Interviewer: What surface does the binder cover on this target, the addiction module toxin RelE from an unclassified Bacteroides?

Designer: A mostly helical face near the start of the chain, where aromatic side chains lie among charged and polar ones. The minibinder lays two helices across it. Every structure and effect described here comes from a computer prediction of the interface, not from measurement.

Interviewer: The target sequence is MIRRIIFHKHHFLEFYQNLDSEVQEKIEYVFYIIRNSEIIPSKFFKSLEGAEGLYEIRIQFSNNIFRIFCFFDEDHIVILLHGLQKKSQKLLKKEIIKAAYLRQEYYREKGIKKS

The starting binder is MSEKLKKLLRNMAEIYDLMKRLAYEFLVEQVKKAGGDGKKIEKAEAKYREQVEKVEARQAKFTAKEVAEDAAAQQ

Predicted starting complex, target first:
Amino acid sequence: MIRRIIFHKHHFLEFYQNLDSEVQEKIEYVFYIIRNSEIIPSKFFKSLEGAEGLYEIRIQFSNNIFRIFCFFDEDHIVILLHGLQKKSQKLLKKEIIKAAYLRQEYYREKGIKKS
Amino acid sequence: MSEKLKKLLRNMAEIYDLMKRLAYEFLVEQVKKAGGDGKKIEKAEAKYREQVEKVEARQAKFTAKEVAEDAAAQQ
């Protein structure tokens, strides 16, 4: 295992449990790749333009696109934030802002536990 | 079963365990927010049980599919 996956709060679980089993399976294989592959293929793992340090896991199934926002805490820890199904470009920007907020929340809580 | 399958199932079991821990942590948060309200507590407990059942069902389905595919590949 090369990387750890950590879920920040319950947001991903809520999203994941409402998905079709075929989408869940694709996510599960992507998690396996993230945890075990030295190089994560860019076809399903991309940096977000205009949001430094944020990434999206992209899952395509049939005519639907699902996005899971995440970031690296240290080089080997991937923090999953929240997910969504395909949105308009305007709504996508809103969800990226939410992901940035959740990242700040993660670090605030991590700093409190250390202090 | 193959070593590849054993590694895959062991790796995914850790993910499913993390998901169940998240469901429990969310239950703890919701109970604290309920402030002794029995109806809110019952709702949080029901949500927790549902979330755990879904994770376990998903793990069973993933495992059964991978075991079947591994067995077919060894035919």
């Amino acid at each position: 295992m090369i990387r750890r996956i950590i879920f920040h709060k319950h947001h991903f679980l809520e999203f994941y449990q409402n998905l079709d089993s075929e989408v869940q399976e694709k996510i599960e294989y992507v998690f396996y790749i993230i945890r075990n592959s030295e190089i994560i293929p860019s076809k399903f793992f991309k940096s977000l333009e205009g949001a430094e340090g944020l990434y999206e896991i992209r899952i395509q199934f049939s005519n639907n696109i699902f996005r899971i926002f995440c970031f690296f805490d240290e080089d080997h820890i991937v923090i999953l934030l929240h997910g969504l199904q395909k949105k308009s470009q305007k709504l996508l920007k809103k969800e990226i802002i939410k992901a940035a907020y959740l990242r700040q929340e993660y670090y605030r809580e991590k700093g409190i536990k250390k202090s | 079963m193959s070593e590849k399958l054993k590694k895959l199932l062991r790796n995914m079991a850790e993910i499913y365990d993390l998901m169940k821990r998240l469901a429990y942590e969310f239950l703890v948060e919701q109970v604290k927010k309920a402030g002794g309200d029995g109806k809110k507590i019952e709702k949080a407990e029901a949500k927790y049980r549902e979330q755990v059942e879904k994770v376990e069902a998903r793990q069973a389905k993933f495992t059964a599919k991978e075991v079947a595919e591994d067995a077919a590949a060894q035919q």

Each variant is compared with the template, the best design so far. What happens with p.Phe26Glu and p.Phe62Tyr?

Designer: Phe26, in the binder's first helix, rests on target His10; Phe62, in the second, lies against target Glu28 and Tyr29. Predicted binding is far weaker. Glu26 hydrogen-bonds to His10 but approaches the target's Glu14, and Tyr62 loses Tyr29. Charge repulsion and lost aromatic contact could both contribute.

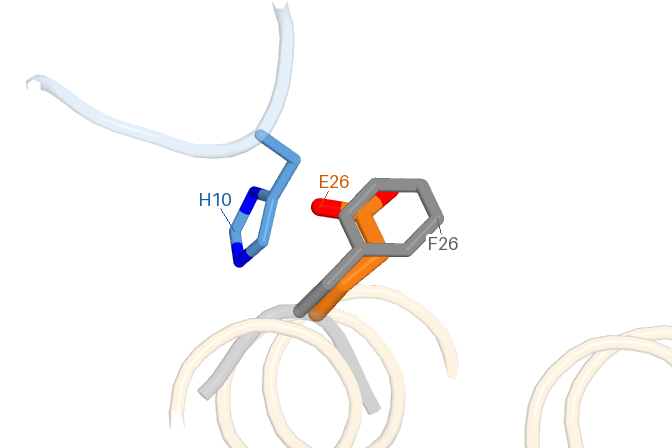
The p.Phe26Glu replacement beside target His10, with the old side chain gray, the new one orange and target residues blue. Only one of the repeated predictions is pictured each time, with dashes for its possible hydrogen bonds; only those that persist from model to model count as bonds in the text.

Interviewer: And p.Asn11Gln with p.Leu22Met?

Designer: In the first helix, Asn11 touches target Tyr32 and hydrogen-bonds to Arg35 and Asn36, while Leu22 meets target Phe7. The modelled interface improves, making this the template. Gln11 keeps those partners and adds target Met1; Met22 adds target Lys9. Longer, flexible side chains may fit better, though neither can be credited alone.

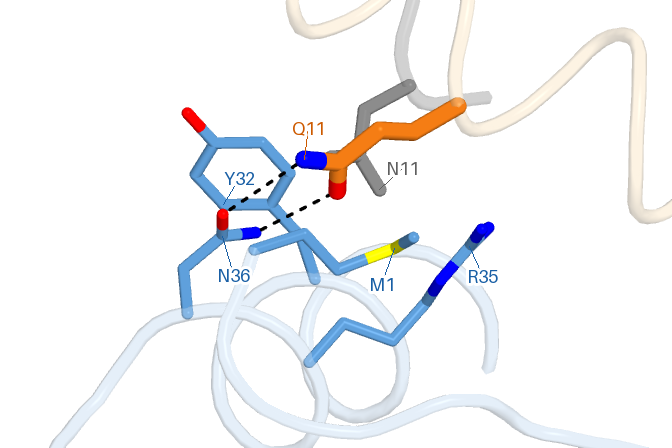
The p.Asn11Gln replacement with target Met1, Tyr32, Arg35 and Asn36.

Interviewer: What about p.Arg10Glu and p.Gln11Asp?

Designer: Arg10 has no lasting contact, whereas Gln11 has the partners just described. The pair is predicted to impair binding. Glu10 stays unengaged. Asp11 forms a salt bridge with target Arg35 but loses Met1 and the backbone hydrogen bond, so the new charge may not repay the shorter reach.

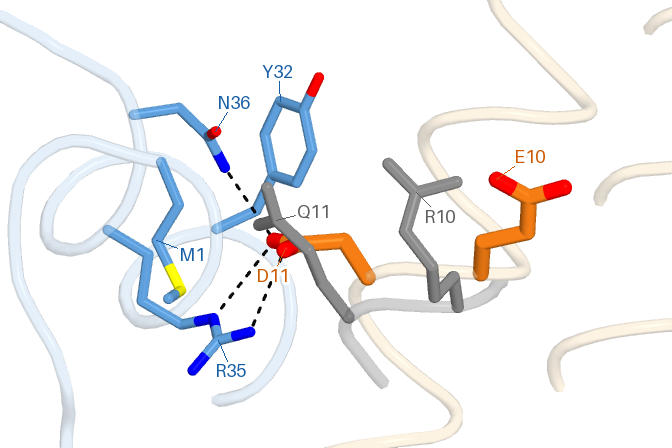
The p.Gln11Asp and p.Arg10Glu replacements with target Met1, Tyr32, Arg35 and Asn36.

Interviewer: How does p.Lys7Arg fare?

Designer: In this template, the binder's Lys7 hydrogen-bonds to target Asn36. Predicted affinity is essentially unchanged. Arg7 gives up that bond and only grazes target Tyr32, suggesting that the bond is worth little.

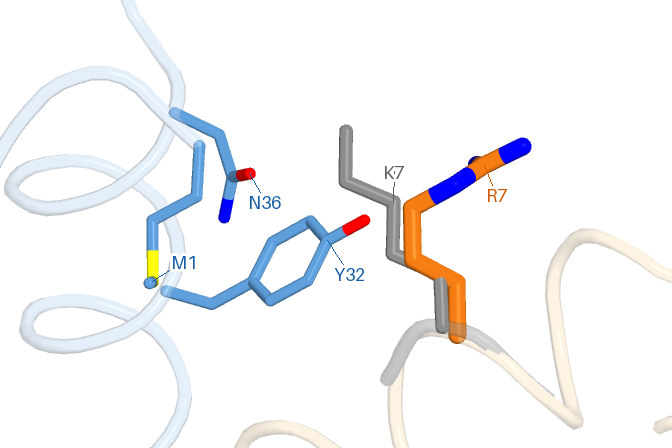
The p.Lys7Arg replacement near target Met1, Tyr32 and Asn36.

Interviewer: Suppose the variant carries p.Gln11His and p.Glu14His.

Designer: Gln11 bonds to target Arg35 and Asn36, and Glu14, a helical turn away, forms a salt bridge with Arg35. This variant is less likely to bind, by the model. His11 bonds to Arg35 and the backbone of target Glu28 and Tyr32, but leaves Asn36. His14 simply leans on Arg35, and binder Ile15 loses target Ile5 and Arg35. The rings may crowd this patch.

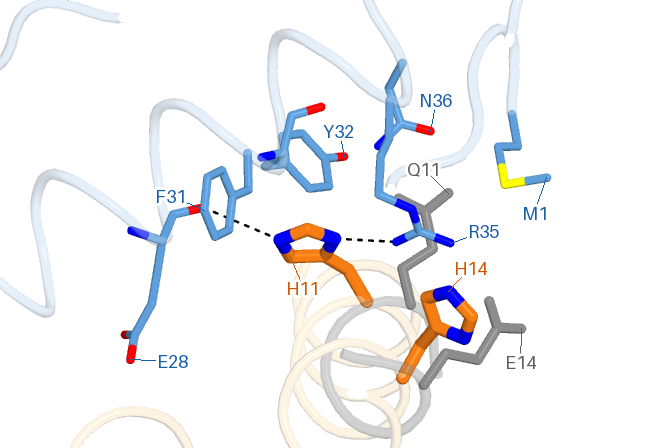
The p.Gln11His and p.Glu14His replacements with target Glu28, Phe31, Tyr32, Arg35 and Asn36.

Interviewer: What does p.Ile15Val do?

Designer: Ile15 sits midway along the first helix, against target Ile5, Phe7, Phe31 and Arg35. Predicted binding is stronger, and this variant becomes the template. The binder shifts, bringing Val15 against target Glu28, Phe31 and Tyr32. Binder Met12 now reaches Tyr32, and Leu18 reaches Ile5. Removing one carbon probably lets the helix settle more comfortably.

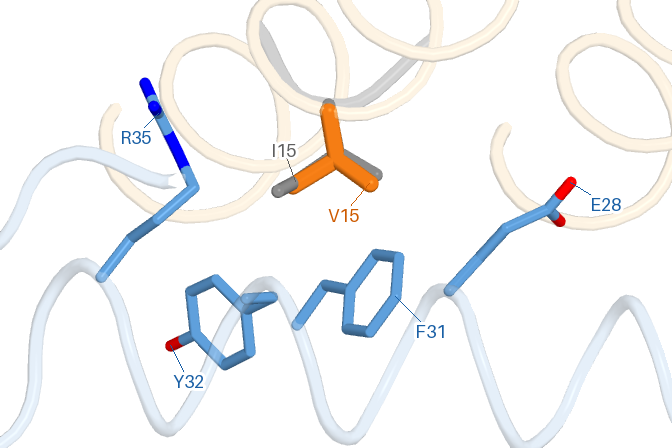
The p.Ile15Val replacement with target Glu28, Phe31, Tyr32 and Arg35, the old binder laid onto the new pose.

Interviewer: Next come p.Glu14Gln and p.Val15Tyr.

Designer: Glu14 pairs with target Arg35, and Val15 nestles against Glu28, Phe31 and Tyr32. The modelled interface deteriorates sharply. The binder cannot be placed reliably, so its new contacts are unknown. Tyrosine may be too bulky for valine's space, although this pair alone cannot establish that.

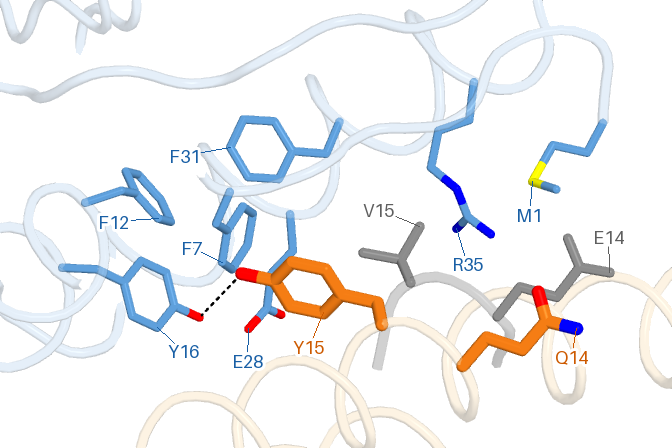
The p.Val15Tyr and p.Glu14Gln replacements near target Phe7, Glu28, Phe31 and Arg35.

Interviewer: And p.Leu18Ala?

Designer: Leu18 covers Ile5 and Phe7 on the target's strand. Predicted affinity is lower. Ala18 retains only Phe7, and the binder shifts, taking Met12 off target Tyr32 and Val15 off Glu28. Leucine's hydrophobic bulk seems to help hold the helix in position.

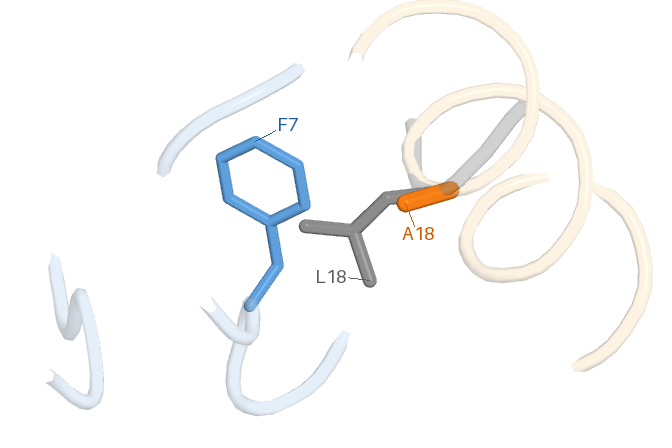
The p.Leu18Ala replacement beside target Phe7, the old binder laid onto the new pose.

Interviewer: What comes of p.Glu29Arg with p.Val55Ala?

Designer: Glu29, late in the first helix, touches target His10; Val55, in the second, just brushes target Glu28. Predicted binding stays about the same, so neither is kept. Arg29 still meets His10 despite the reversed charge, and Ala55 has no persistent partner. Both positions look peripheral.

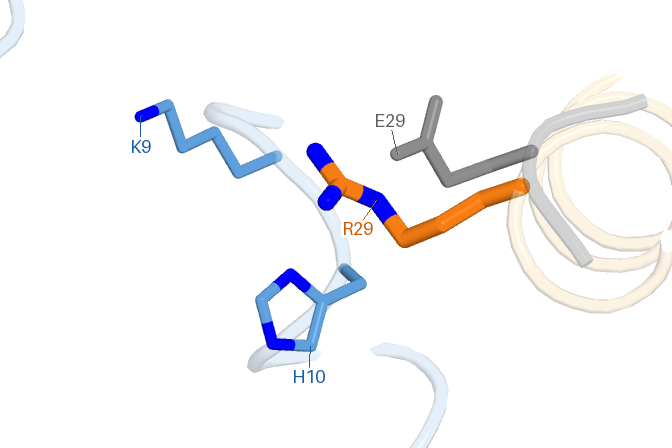
The p.Glu29Arg replacement near target Lys9 and His10.

Interviewer: How about p.Tyr16Arg and p.Phe26Val?

Designer: The binder's Tyr16 lies against target Glu28, and Phe26 now spans target His10, Leu13 and Glu14. The modelled interface is of similar quality. Arg16 forms a salt bridge with Glu28, and Val26 keeps His10 and Leu13, while binder Leu18 and Met22 lose some hydrophobic contact. Gains and losses may cancel.

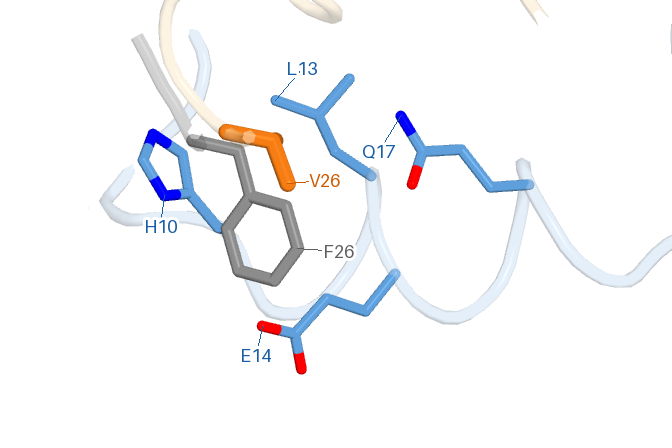
The p.Phe26Val replacement with target His10, Leu13, Glu14 and Gln17.

Interviewer: What if p.Gln11Glu accompanies p.Val15Ile?

Designer: Gln11 touches target Tyr32 and bonds to Asn36; Val15 meets target Glu28, Phe31 and Tyr32. Together they are predicted to impair binding. Glu11 keeps the Asn36 bond but leaves Tyr32. Ile15 returns to target Ile5 and Arg35, and the binder shifts, pulling Met12 from Tyr32 and Leu18 from Ile5. This seems to undo valine's fit, though the glutamate may also contribute.

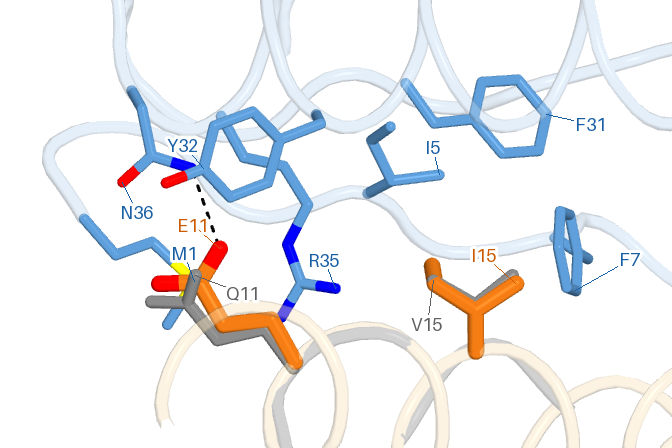
The p.Val15Ile and p.Gln11Glu replacements with target Ile5, Phe31, Tyr32, Arg35 and Asn36, the old binder laid onto the new pose.

Interviewer: Where do p.Glu25Asn and p.Phe62Ile lead?

Designer: The binder's Glu25 only skims target His10, and Phe62 rests on target Tyr29. The variant is about as likely to bind, by the model. Asn25 stays marginal, and Ile62 moves to the target's Glu25. An aromatic ring is apparently not essential at position 62.

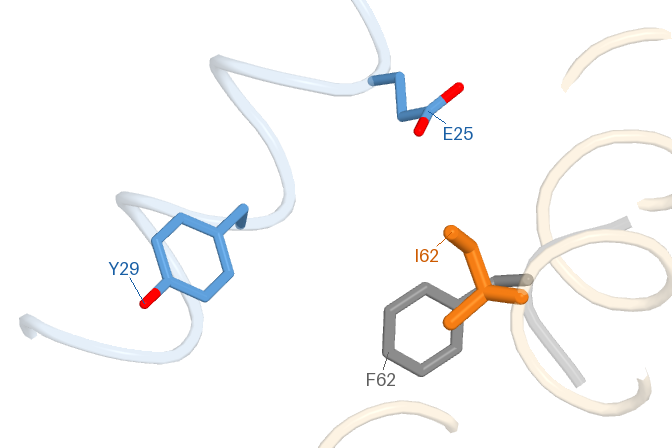
The p.Phe62Ile replacement with target Glu25 and Tyr29.

Interviewer: Take p.Met19Tyr with p.Arg58Glu.

Designer: Met19 sits among target Phe7, Tyr16 and Phe31. From the second helix, Arg58 hydrogen-bonds to target Tyr16 and Gln24, lies along Glu25 and forms a salt bridge with Glu28. Predicted affinity is much lower, and no trustworthy arrangement emerges. Tyrosine could overfill the aromatic cluster, and glutamate would face an acidic patch; either might be enough.

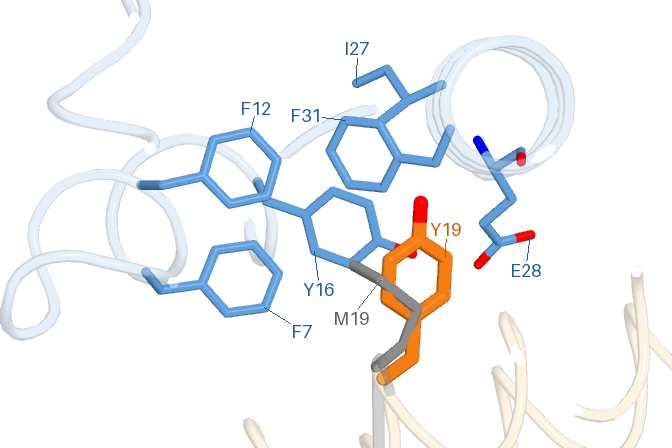
The p.Met19Tyr replacement with target Phe7, Phe12, Tyr16 and Phe31, the variant laid onto the earlier design's pose.

Interviewer: What does p.Glu29Ala do alone?

Designer: Glu29 touches target His10. The replacement is predicted to leave binding much as it is. Ala29 keeps that contact, so, as with arginine, the side chain's charge seems unimportant.

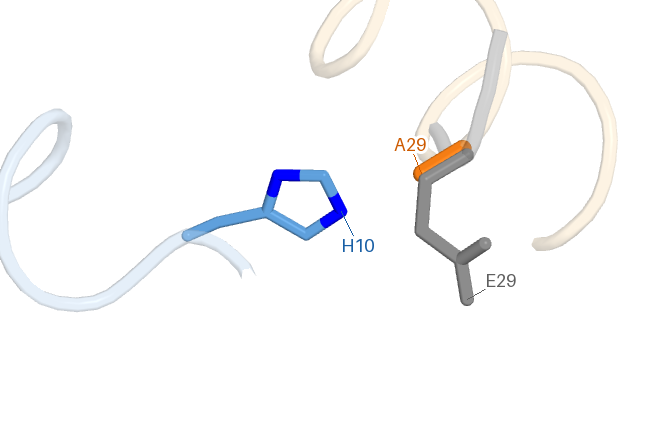
The p.Glu29Ala replacement beside target His10.

Interviewer: And p.Leu8Lys?

Designer: Leu8, early in the first helix, leans on target Tyr32. Predicted affinity hardly moves. Lys8 meets the same ring, plausibly using its hydrocarbon stem while its charged tip stays in solvent.

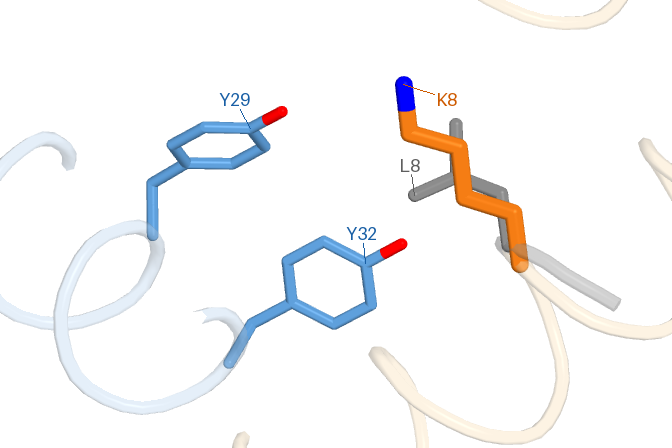
The p.Leu8Lys replacement near target Tyr29 and Tyr32.

Interviewer: What happens with p.Arg58Tyr?

Designer: Arg58 links target Tyr16, Gln24, Glu25 and Glu28. This variant is far less likely to bind, by the model. Tyr58 lies against target Glu22 and Glu25 and hydrogen-bonds to the latter, but the Glu28 salt bridge and the bonds to Tyr16 and Gln24 are gone. Arginine's positive charge and forked hydrogen-bonding tip probably anchor the second helix.

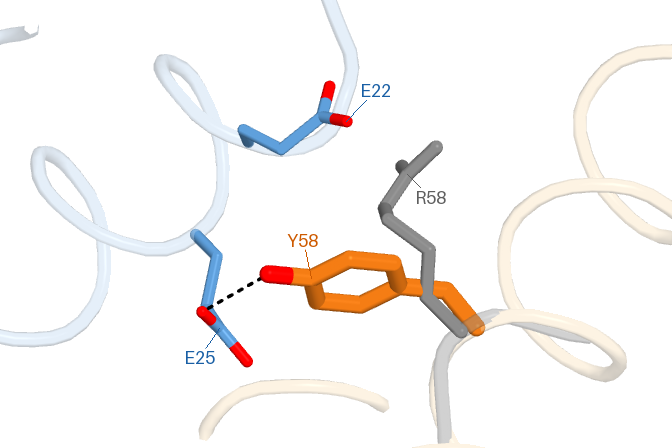
The p.Arg58Tyr replacement with target Glu22 and Glu25, the old binder laid onto the new pose.

Interviewer: What about p.Glu14Gln by itself?

Designer: Glu14 makes the salt bridge with target Arg35. Predicted binding is comparable to the template's. Gln14 hydrogen-bonds to Arg35 instead, so the charge appears dispensable. That points to tyrosine as the likely problem when this replacement accompanies p.Val15Tyr.

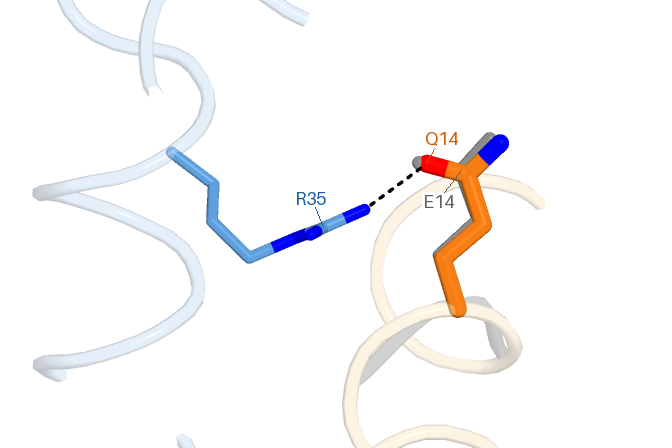
The p.Glu14Gln replacement beside target Arg35.

Interviewer: Which design comes out best overall?

Designer: The template carrying p.Asn11Gln, p.Ile15Val and p.Leu22Met. Its predicted binding is far stronger than the starting binder's, and its interface is modelled with confidence.

Its sequence is MSEKLKKLLRQMAEVYDLMKRMAYEFLVEQVKKAGGDGKKIEKAEAKYREQVEKVEARQAKFTAKEVAEDAAAQQ

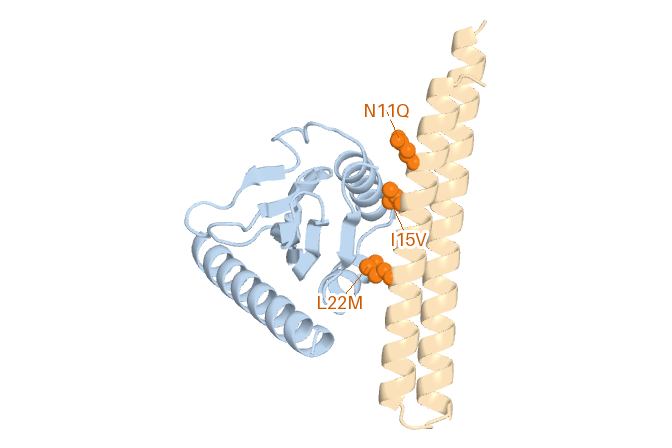
The whole final complex, with the target pale blue, the binder pale orange and side chains that differ from the start as orange spheres.

Interviewer: So what does this target want from a binder?

Designer: The predictions favor a closely fitted hydrophobic stripe on the first helix: small Val15 against target Phe31 and Tyr32, Leu18 over target Ile5 and Phe7, and Met19 and Met22 among the target's aromatic rings. On the second helix they favor Arg58, paired with target Glu28 and bonded to Tyr16 and Gln24. Neutral Gln11 beside target Tyr32 and Asn36 also looks suitable, though position 11 never changes alone. Binder positions 7, 8, 14 and 29 accept the single replacements tried, and 26 and 62 seem to tolerate smaller hydrophobic side chains.

The predictions argue against extra bulk at binder position 15, trimming Leu18 to alanine and giving up Arg58. With less certainty, because these come in pairs, they also disfavor tyrosine at 19 or 62, an acid or histidine at 11, and an acid at 26, next to the target's Glu14.